# Mutating a nanobody against a Streptomyces PASTA domain

The covered surface of the target, a PASTA domain-containing protein from Streptomyces seoulensis, consists of a short strand, the loops around it and nearby helical residues. A nanobody meets it with CDR2 and CDR3.

Target sequence: MDLIGGNAGRAVEQLGPGTEVTLKDVSGKGRSVGDPVEWKVCETRPGPNRQITGYPVVLGVVRVAESCG

Starting nanobody: QVQLQESGGGLVQPGGSLRLSCAASGLSISTYPMGWFRQAPGKEREFVAMIAGRTEYTDYADSVKGRFTISRDNGKNTVYLQMDSLKPEDTAVYYCAAARFPRILGTDPSNYGSWGQGTQVTVSS

Predicted starting complex, target first:
């Protein structure tokens, strides 16, 4: 499952109910991430080609209108 | 309506212990991550500890690691903060908070949508 480029709210849904998630702004602007639906996934930890488990997943995000860079 | 009620604060000597409780109603702590924050006079509210709703994952501020333990009792819908080896620097109003979203973990106040009234902890001789 590749979450990069997608909406962060949708990404949390796709990871399933057993997976807990941390969202971090990776734009360099130091903003707090509130509602996931307003953000877009640029990075995942573990990486996009690794199986995501029930261990906390970190999503690096920017606002939906921003470029991942 | 979500309500969080803290208790267990008080005056304690340096090196002492306190256990804070946070009774939640209007949400399930087995679904929403829960956290403790604190605020000393003239300072910003700072993260202390959080516990995930669905797993036993926890995180702590560096300043309290090894001294504080967050836990929960899902049957009582109550979160606890065991505070050991207390220092004068731990003096603050302690707030219980519930995450804005299920499964979204965080250590920033903006990750939390419901807050208790706070309970005062004072550590002094």
């Amino acid at each position: 499952m590749d979450l990069i480029g997608g909406n962060a709210g949708r990404a949390v849904e796709q990871l399933g109910p057993g997976t807990e998630v941390t969202l971090k702004d990776v734009s360099g602007k130091g903003r707090s991430v509130g509602d996931p639906v307003e953000w877009k996934v640029c990075e995942t930890r573990p990486g996009p080609n690794r199986q995501i488990t029930g261990y906390p997943v970190v999503l690096g995000v920017v606002r939906v209108a921003e470029s991942c860079g | 309506q979500v309500q969080l009620q803290e208790s267990g604060g008080g005056l304690v000597q340096p090196g002492g212990s306190l256990r804070l409780s946070c009774a939640a109603s209007g949400l399930s702590i087995s679904t929403y991550p829960m956290g403790w924050f604190r605020q000393a006079p003239g300072k910003e509210r700072e993260f202390v500890a959080m516990i995930a709703g669905r797993t036993e994952y926890t995180d702590y501020a560096d300043s309290v690691k090894g001294r504080f333990t967050i836990s929960r009792d899902n049957g009582k819908n109550t979160v606890y903060l065991q505070m050991d080896s207390l220092k004068p620097e731990d003096t603050a109003v302690y707030y219980c908070a519930a995450a804005r979203f299920p499964r979204i973990l965080g250590t920033d106040p903006s990750n939390y949508g419901s807050w208790g009234q706070g309970t005062q902890v004072t550590v002094s001789s």

All structures and binding outcomes here come from computation, and none is measured. Numbering runs sequentially along each chain, without an antibody scheme.

Binder CDR2 sits at target Glu20, while CDR3 pairs with the backbone of target Val21 and reaches across to Ser32 and Pro36. Every mutation is in the binder, and each mutant is built on the reference, the best design so far, initially the starting nanobody.

## 1. R100K/I104Y

In CDR3, Arg100 rests against target Gly34, and Ile104 against target Val12, Leu23 and Pro36. R100K/I104Y likely makes the binder neither tighter nor looser than the reference, and is not kept.

Lys100 finds no lasting partner, and Tyr104 retains only target Leu23 and Pro36. The binder shifts, losing CDR2 backbone hydrogen bonds to target Glu20 while its Asp59 gains a salt bridge to target Lys24. Gains and losses may cancel.

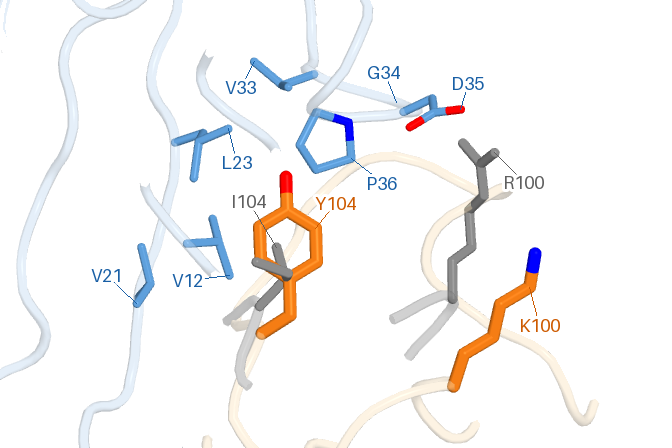
R100K/I104Y near target Val12, Leu23, Gly34 and Pro36, with old side chains gray, new ones orange and target residues blue. Only one of the repeated predictions is pictured each time, with dashes for its possible hydrogen bonds; the description keeps to bonds found in a majority of the models.

## 2. I104F/L105K

Ile104 fills the same nonpolar patch, while Leu105 contacts target Glu20, Val21 and Pro56 and bonds backbone to backbone with Val21. If I104F/L105K is made, binding is likely to be much poorer.

No reliable binding arrangement emerges. Since a ring at 104 is tolerated in mutant 1, suspicion falls on the charge at 105, though neither mutation is tested alone.

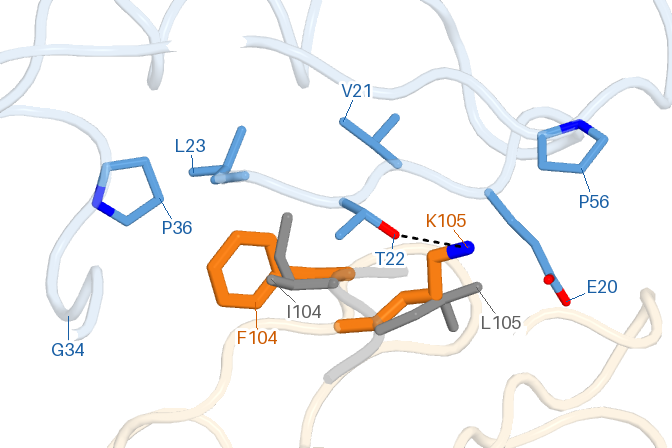
I104F/L105K near target Glu20, Val21, Leu23 and Pro56.

## 3. F101I/I104T

Phe101 lies against target Asp35 and Pro36, sharing the proline with Ile104. The F101I/I104T form is predicted to perform worse than the reference.

Ile101 reaches only Pro36, and Thr104 merely grazes target Val12, Val21 and Leu23. Both side chains are smaller, and probably leave nonpolar surface poorly covered.

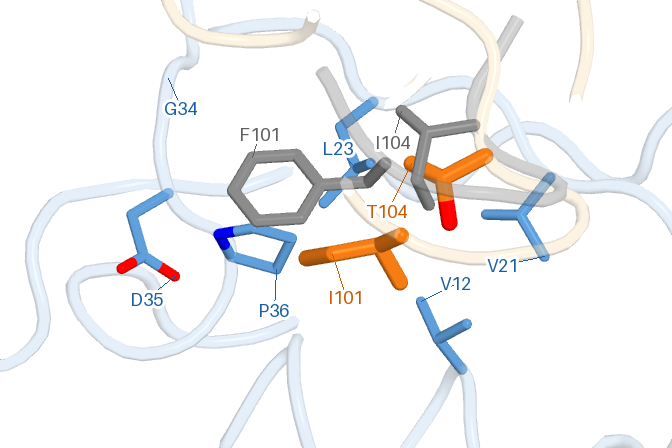
F101I/I104T near target Val12, Leu23, Asp35 and Pro36.

## 4. Y57F/S110E

Tyr57 in CDR2 leans on target Pro56, and Ser110 in CDR3 hydrogen-bonds to target Ser32. Y57F/S110E likely makes the binder tighter, and this mutant becomes the reference.

Phe57 touches target Tyr55 as well as Pro56, while Glu110 lies against Ser32 without the hydrogen bond. A less polar ring may suit the proline, but either mutation could supply the gain.

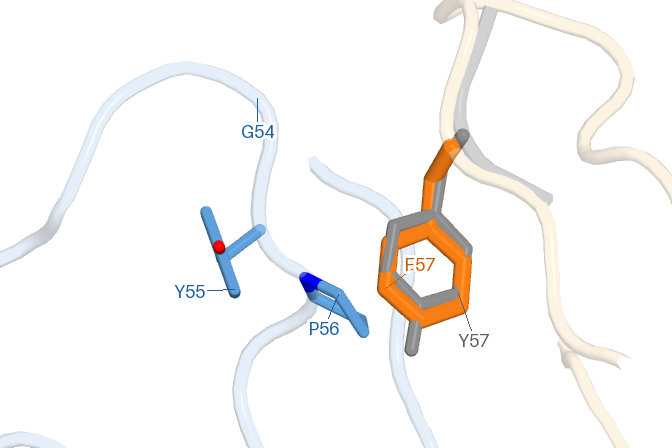
Y57F near target Gly54, Tyr55 and Pro56.

## 5. F101K/R103Y

Phe101 covers target Asp35 and Pro36, and the Arg103 side chain hydrogen-bonds to the backbone of target Val12, Gly16 and Thr19. With F101K/R103Y, binding is likely to be much poorer.

The complex cannot be modelled dependably. Tyrosine cannot reproduce arginine's fan of hydrogen-bond donors, and lysine offers the proline no ring, so both may contribute.

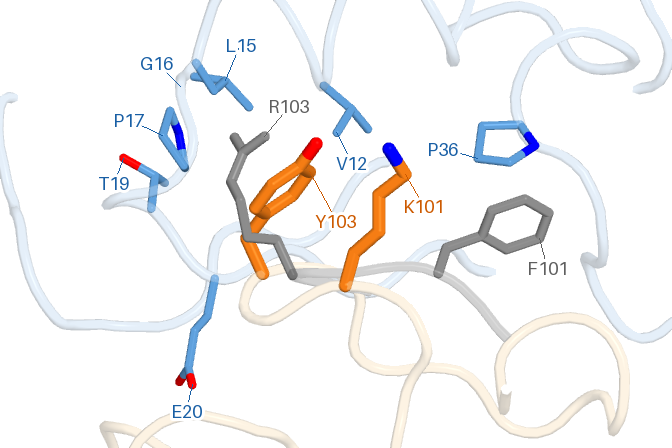
F101K/R103Y near target Val12, Gly16, Thr19 and Pro36.

## 6. L105V/D108Q

Leu105 sits against target Glu20 and Pro56, and Asp108 hydrogen-bonds to target Ser32. Against the target, the L105V/D108Q form is expected to do worse than the reference.

Val105 keeps its predecessor's contacts and adds target Thr22, but Gln108 makes no stable contact, and binder Arg103 loses its bond to the target Thr19 backbone. The missing hydrogen bonds plausibly account for the decline.

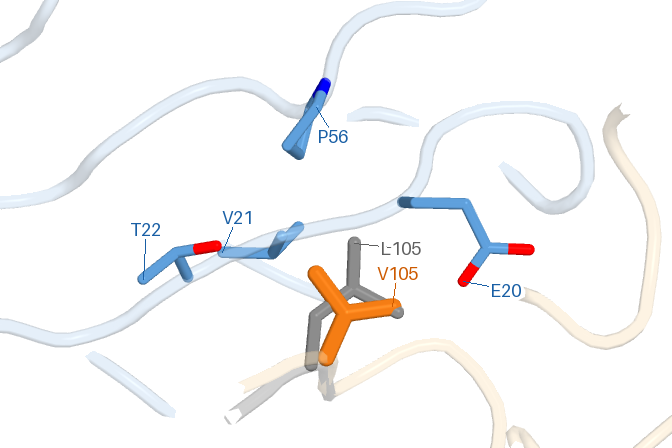
L105V near target Glu20, Val21, Thr22 and Pro56.

## 7. R54F/T55V

Both CDR2 residues hold target Glu20, Arg54 through a backbone hydrogen bond and Thr55 through its hydroxyl. R54F/T55V likely leaves the binder about as tight as the reference, which stays.

Phe54 spreads over target Gly18, Thr19 and Glu20. Val55 lacks the hydroxyl but makes a backbone bond to Glu20 and touches target Gly54. These additions may offset the lost side-chain bond.

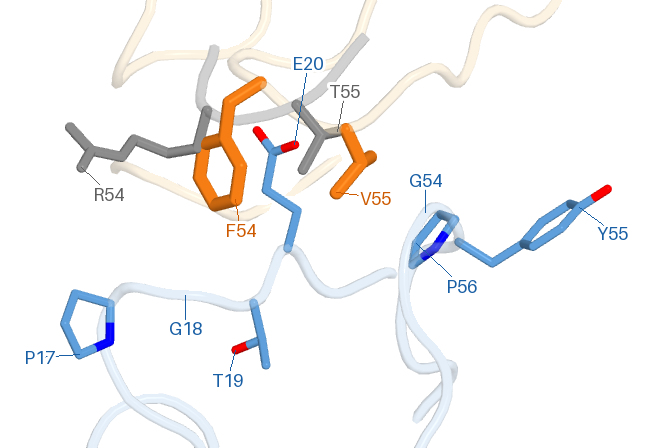
R54F/T55V near target Gly18, Thr19, Glu20 and Gly54.

## 8. G53Y/F101M

Gly53 in CDR2 makes a backbone hydrogen bond to target Glu20, and Phe101 covers target Asp35 and Pro36. If G53Y/F101M is made, binding is likely to be far poorer.

The binder's placement becomes uncertain. Tyrosine may crowd a turn that suits glycine, and flexible methionine may substitute poorly for a flat ring.

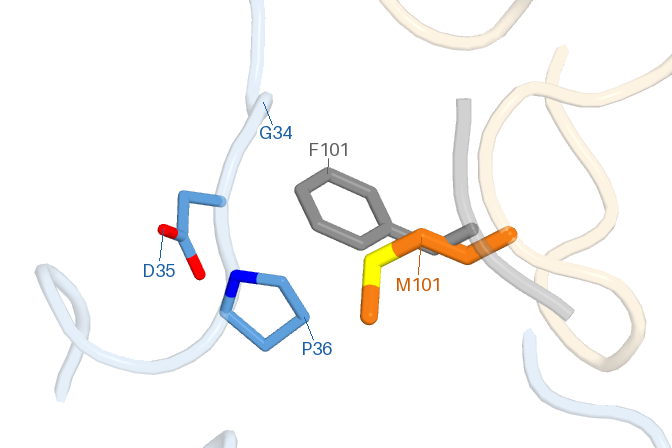
F101M near target Gly34, Asp35 and Pro36.

## 9. F101Y/E110D

Phe101 meets target Asp35 and Pro36, while Glu110 rests on target Ser32. The F101Y/E110D form is predicted to fall behind the reference.

Both new residues keep those partners, and binder Ile104 trades target Val12 for Leu23. The contacts do not explain the drop.

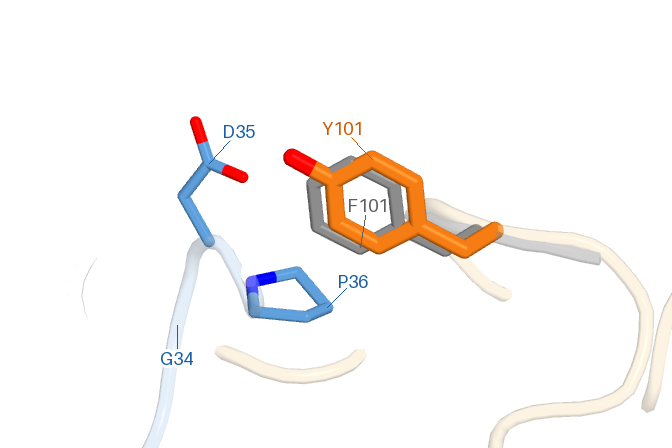
F101Y near target Gly34, Asp35 and Pro36.

## 10. R54V/I104L

Arg54 lies against target Glu20 and bonds to it through the backbone, while Ile104 touches target Val12 and Pro36. R54V/I104L likely makes the binder tighter, and is carried forward as the reference.

Val54 preserves the Glu20 contacts and adds target Gly18. Leu104 keeps the same partners, and neighbouring Leu105 settles against target Val21. Leucine's branching may fit the patch better, though its share of the gain is unknown.

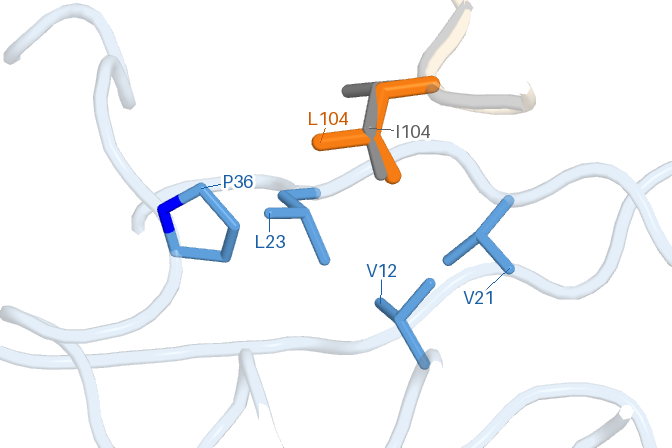
I104L near target Val12, Val21, Leu23 and Pro36.

## 11. A52D/F57W

In CDR2, Ala52 just brushes target Glu20, and Phe57 leans on target Pro56. With A52D/F57W, binding is likely to be much poorer.

No trustworthy complex is obtained. Asp52 would put a negative charge in cramped space beside the target's glutamate, and tryptophan may be too large at 57.

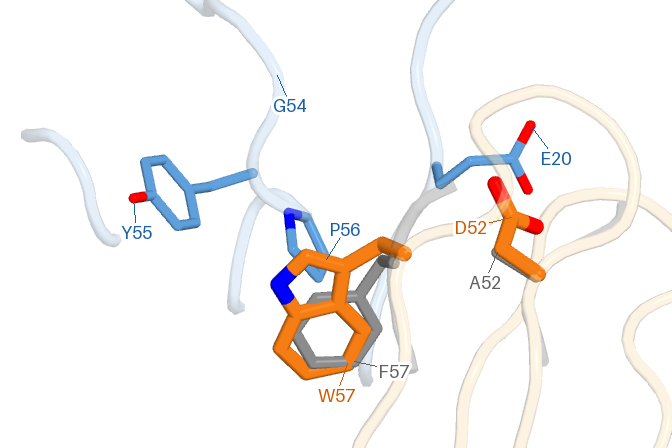
A52D/F57W near target Glu20, Tyr55 and Pro56.

## 12. V54F/F57P

Val54 contacts target Gly18 and Glu20, and Phe57 covers target Pro56. The V54F/F57P form is expected to perform worse than the reference.

Phe54 adds target Thr19, and Pro57 still reaches Pro56. Because Phe54 is tolerated in mutant 7, proline is the likelier cause, removing a ring face and constraining the backbone.

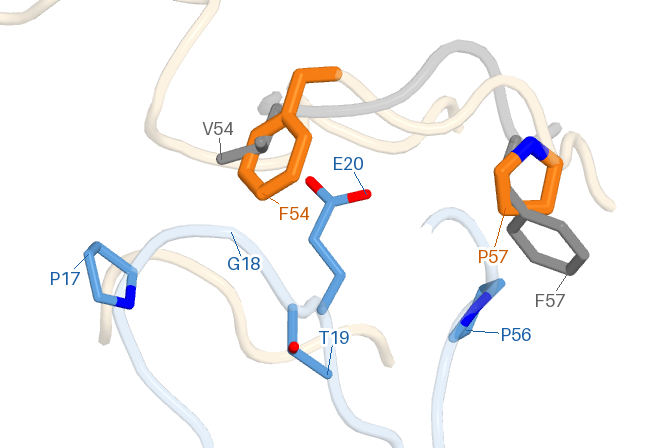
V54F/F57P near target Gly18, Thr19, Glu20 and Pro56.

## 13. T55A/L104N

Thr55 hydrogen-bonds to target Glu20 through both backbone and side chain, and Leu104 touches target Val12 and Pro36. T55A/L104N likely makes the binder much looser.

The binding geometry is left unresolved. Valine at 55 is tolerated in mutant 7, so hydroxyl loss alone seems insufficient. Alanine's smaller size, or a polar amide on the nonpolar patch, may matter more.

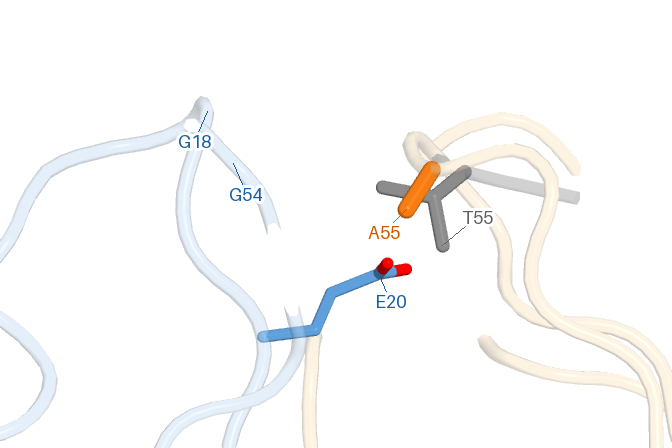
T55A near target Gly18, Glu20 and Gly54.

## 14. V54L/F101R

Val54 sits against target Gly18 and Glu20, and Phe101 against target Asp35 and Pro36. If V54L/F101R is made, binding is likely to be far poorer.

Leu54 reproduces valine's contacts, whereas Arg101 only skims Pro36 and forms no salt bridge with Asp35. Losing the ring is the probable cause.

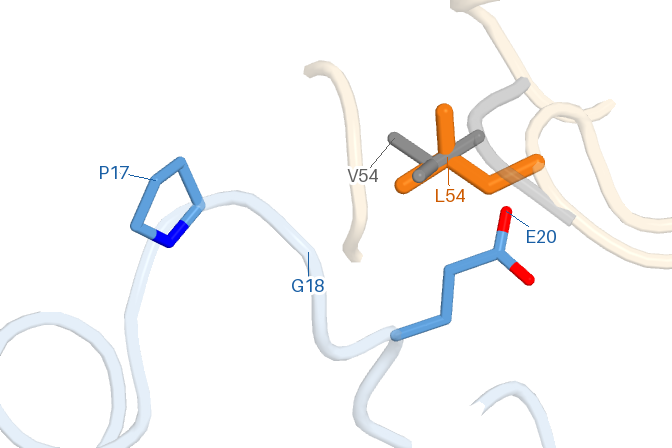
V54L near target Pro17, Gly18 and Glu20.

## 15. A52V/T55R

Ala52 lightly touches target Glu20, which Thr55 holds by hydrogen bonds. The A52V/T55R form is predicted to perform much worse than the reference.

There is no credible model of the bound state. Although arginine could complement glutamate's charge, both mutations add bulk and may crowd the CDR2 backbone away from it.

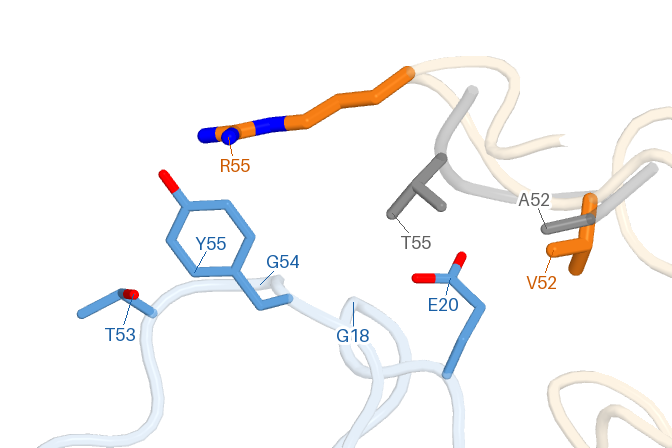
A52V/T55R near target Gly18, Glu20 and Gly54.

## 16. R103G/L104P

Arg103 bonds to the backbone of target Val12, Gly16, Thr19 and Val21, and Leu104 covers target Val12 and Pro36. R103G/L104P likely makes the binder far looser.

The nanobody has no well-defined position. Glycine removes the side-chain donors, and proline probably distorts the stretch that pairs with the target strand.

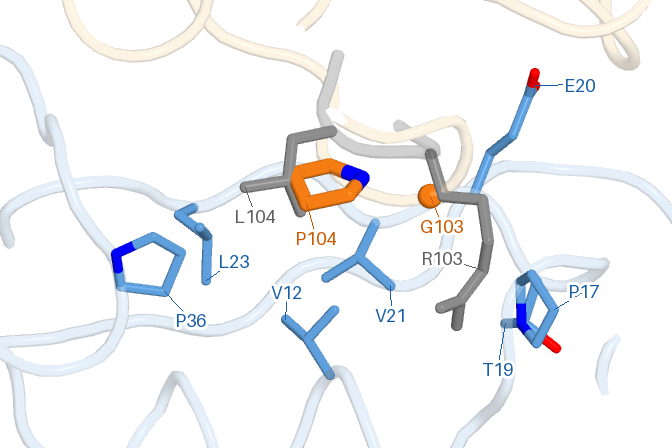
R103G/L104P near target Val12, Thr19, Val21 and Pro36.

## 17. V54R/F101R

Val54 touches target Gly18 and Glu20, while Phe101 rests on target Asp35 and Pro36. With V54R/F101R, binding is likely to be much poorer.

Arg54 keeps Glu20 but loses Gly18, and Arg101 makes only glancing contact with target Glu13 and Pro36. Earlier references carry Arg54, and mutant 14 shares F101R, which again points to position 101.

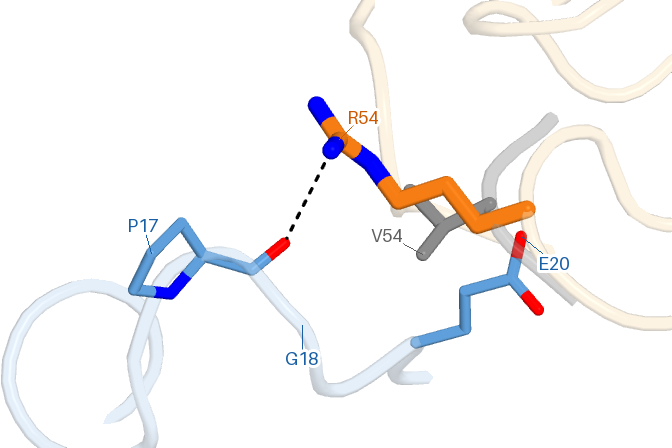
V54R near target Pro17, Gly18 and Glu20.

## 18. A52G/N111Q

Ala52 grazes target Glu20, and Asn111 in CDR3 hydrogen-bonds to the backbone of target Val33. The A52G/N111Q form is predicted to perform better than the reference, and replaces it.

Both new residues keep those contacts. Binder Arg103 gains a further hydrogen bond to target Thr19 and binder Asp108 sits closer against target Ser32, while binder Val54 leaves target Gly18. Glycine may relieve crowding, or glutamine's reach may help CDR3 settle.

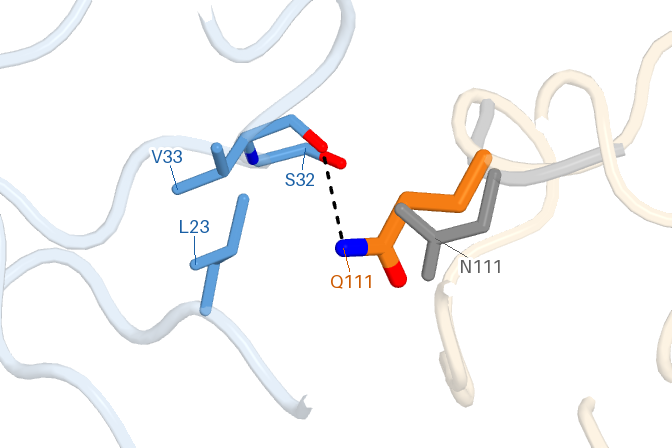
N111Q near target Leu23, Ser32 and Val33.

## The resulting design

Mutant 18 is the best overall, carrying A52G/R54V/Y57F/I104L/S110E/N111Q. It is predicted to bind far better than the starting nanobody, with a confidently modelled interface.

Final nanobody: QVQLQESGGGLVQPGGSLRLSCAASGLSISTYPMGWFRQAPGKEREFVAMIGGVTEFTDYADSVKGRFTISRDNGKNTVYLQMDSLKPEDTAVYYCAAARFPRLLGTDPEQYGSWGQGTQVTVSS

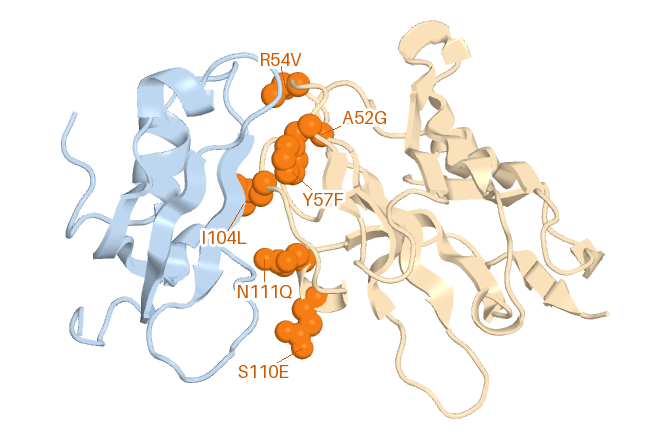
The final complex, with the target pale blue, the binder pale orange and side chains that differ from the start as orange spheres.

## What this target wants

Mutations come in pairs, so preferences at single positions are inferences. The predictions favor a CDR3 whose backbone pairs with target Val21 at binder positions 103 and 105, with Arg103 donating hydrogen bonds to the target backbone at Val12, Gly16 and Thr19. They favor nonpolar cover nearby: Phe101 on target Asp35 and Pro36, Leu104 on target Val12 and Pro36, and Leu105 and Phe57 on target Pro56.

Around target Glu20, they favor a compact CDR2 offering backbone hydrogen bonds, with glycine at 52 and 53 and threonine, or possibly valine, at 55. Position 54 appears more permissive, with valine in the best design. At target Ser32 and Val33, the favored binder residues are polar: Asp108, Glu110 and Gln111.

The predictions argue against replacing binder Phe101 or Arg103, adding bulk at 52 or 53, and putting arginine at 55 or lysine at 105. Small polar residues at 104, tryptophan at 57 and proline at either position also appear only in mutants predicted to bind worse.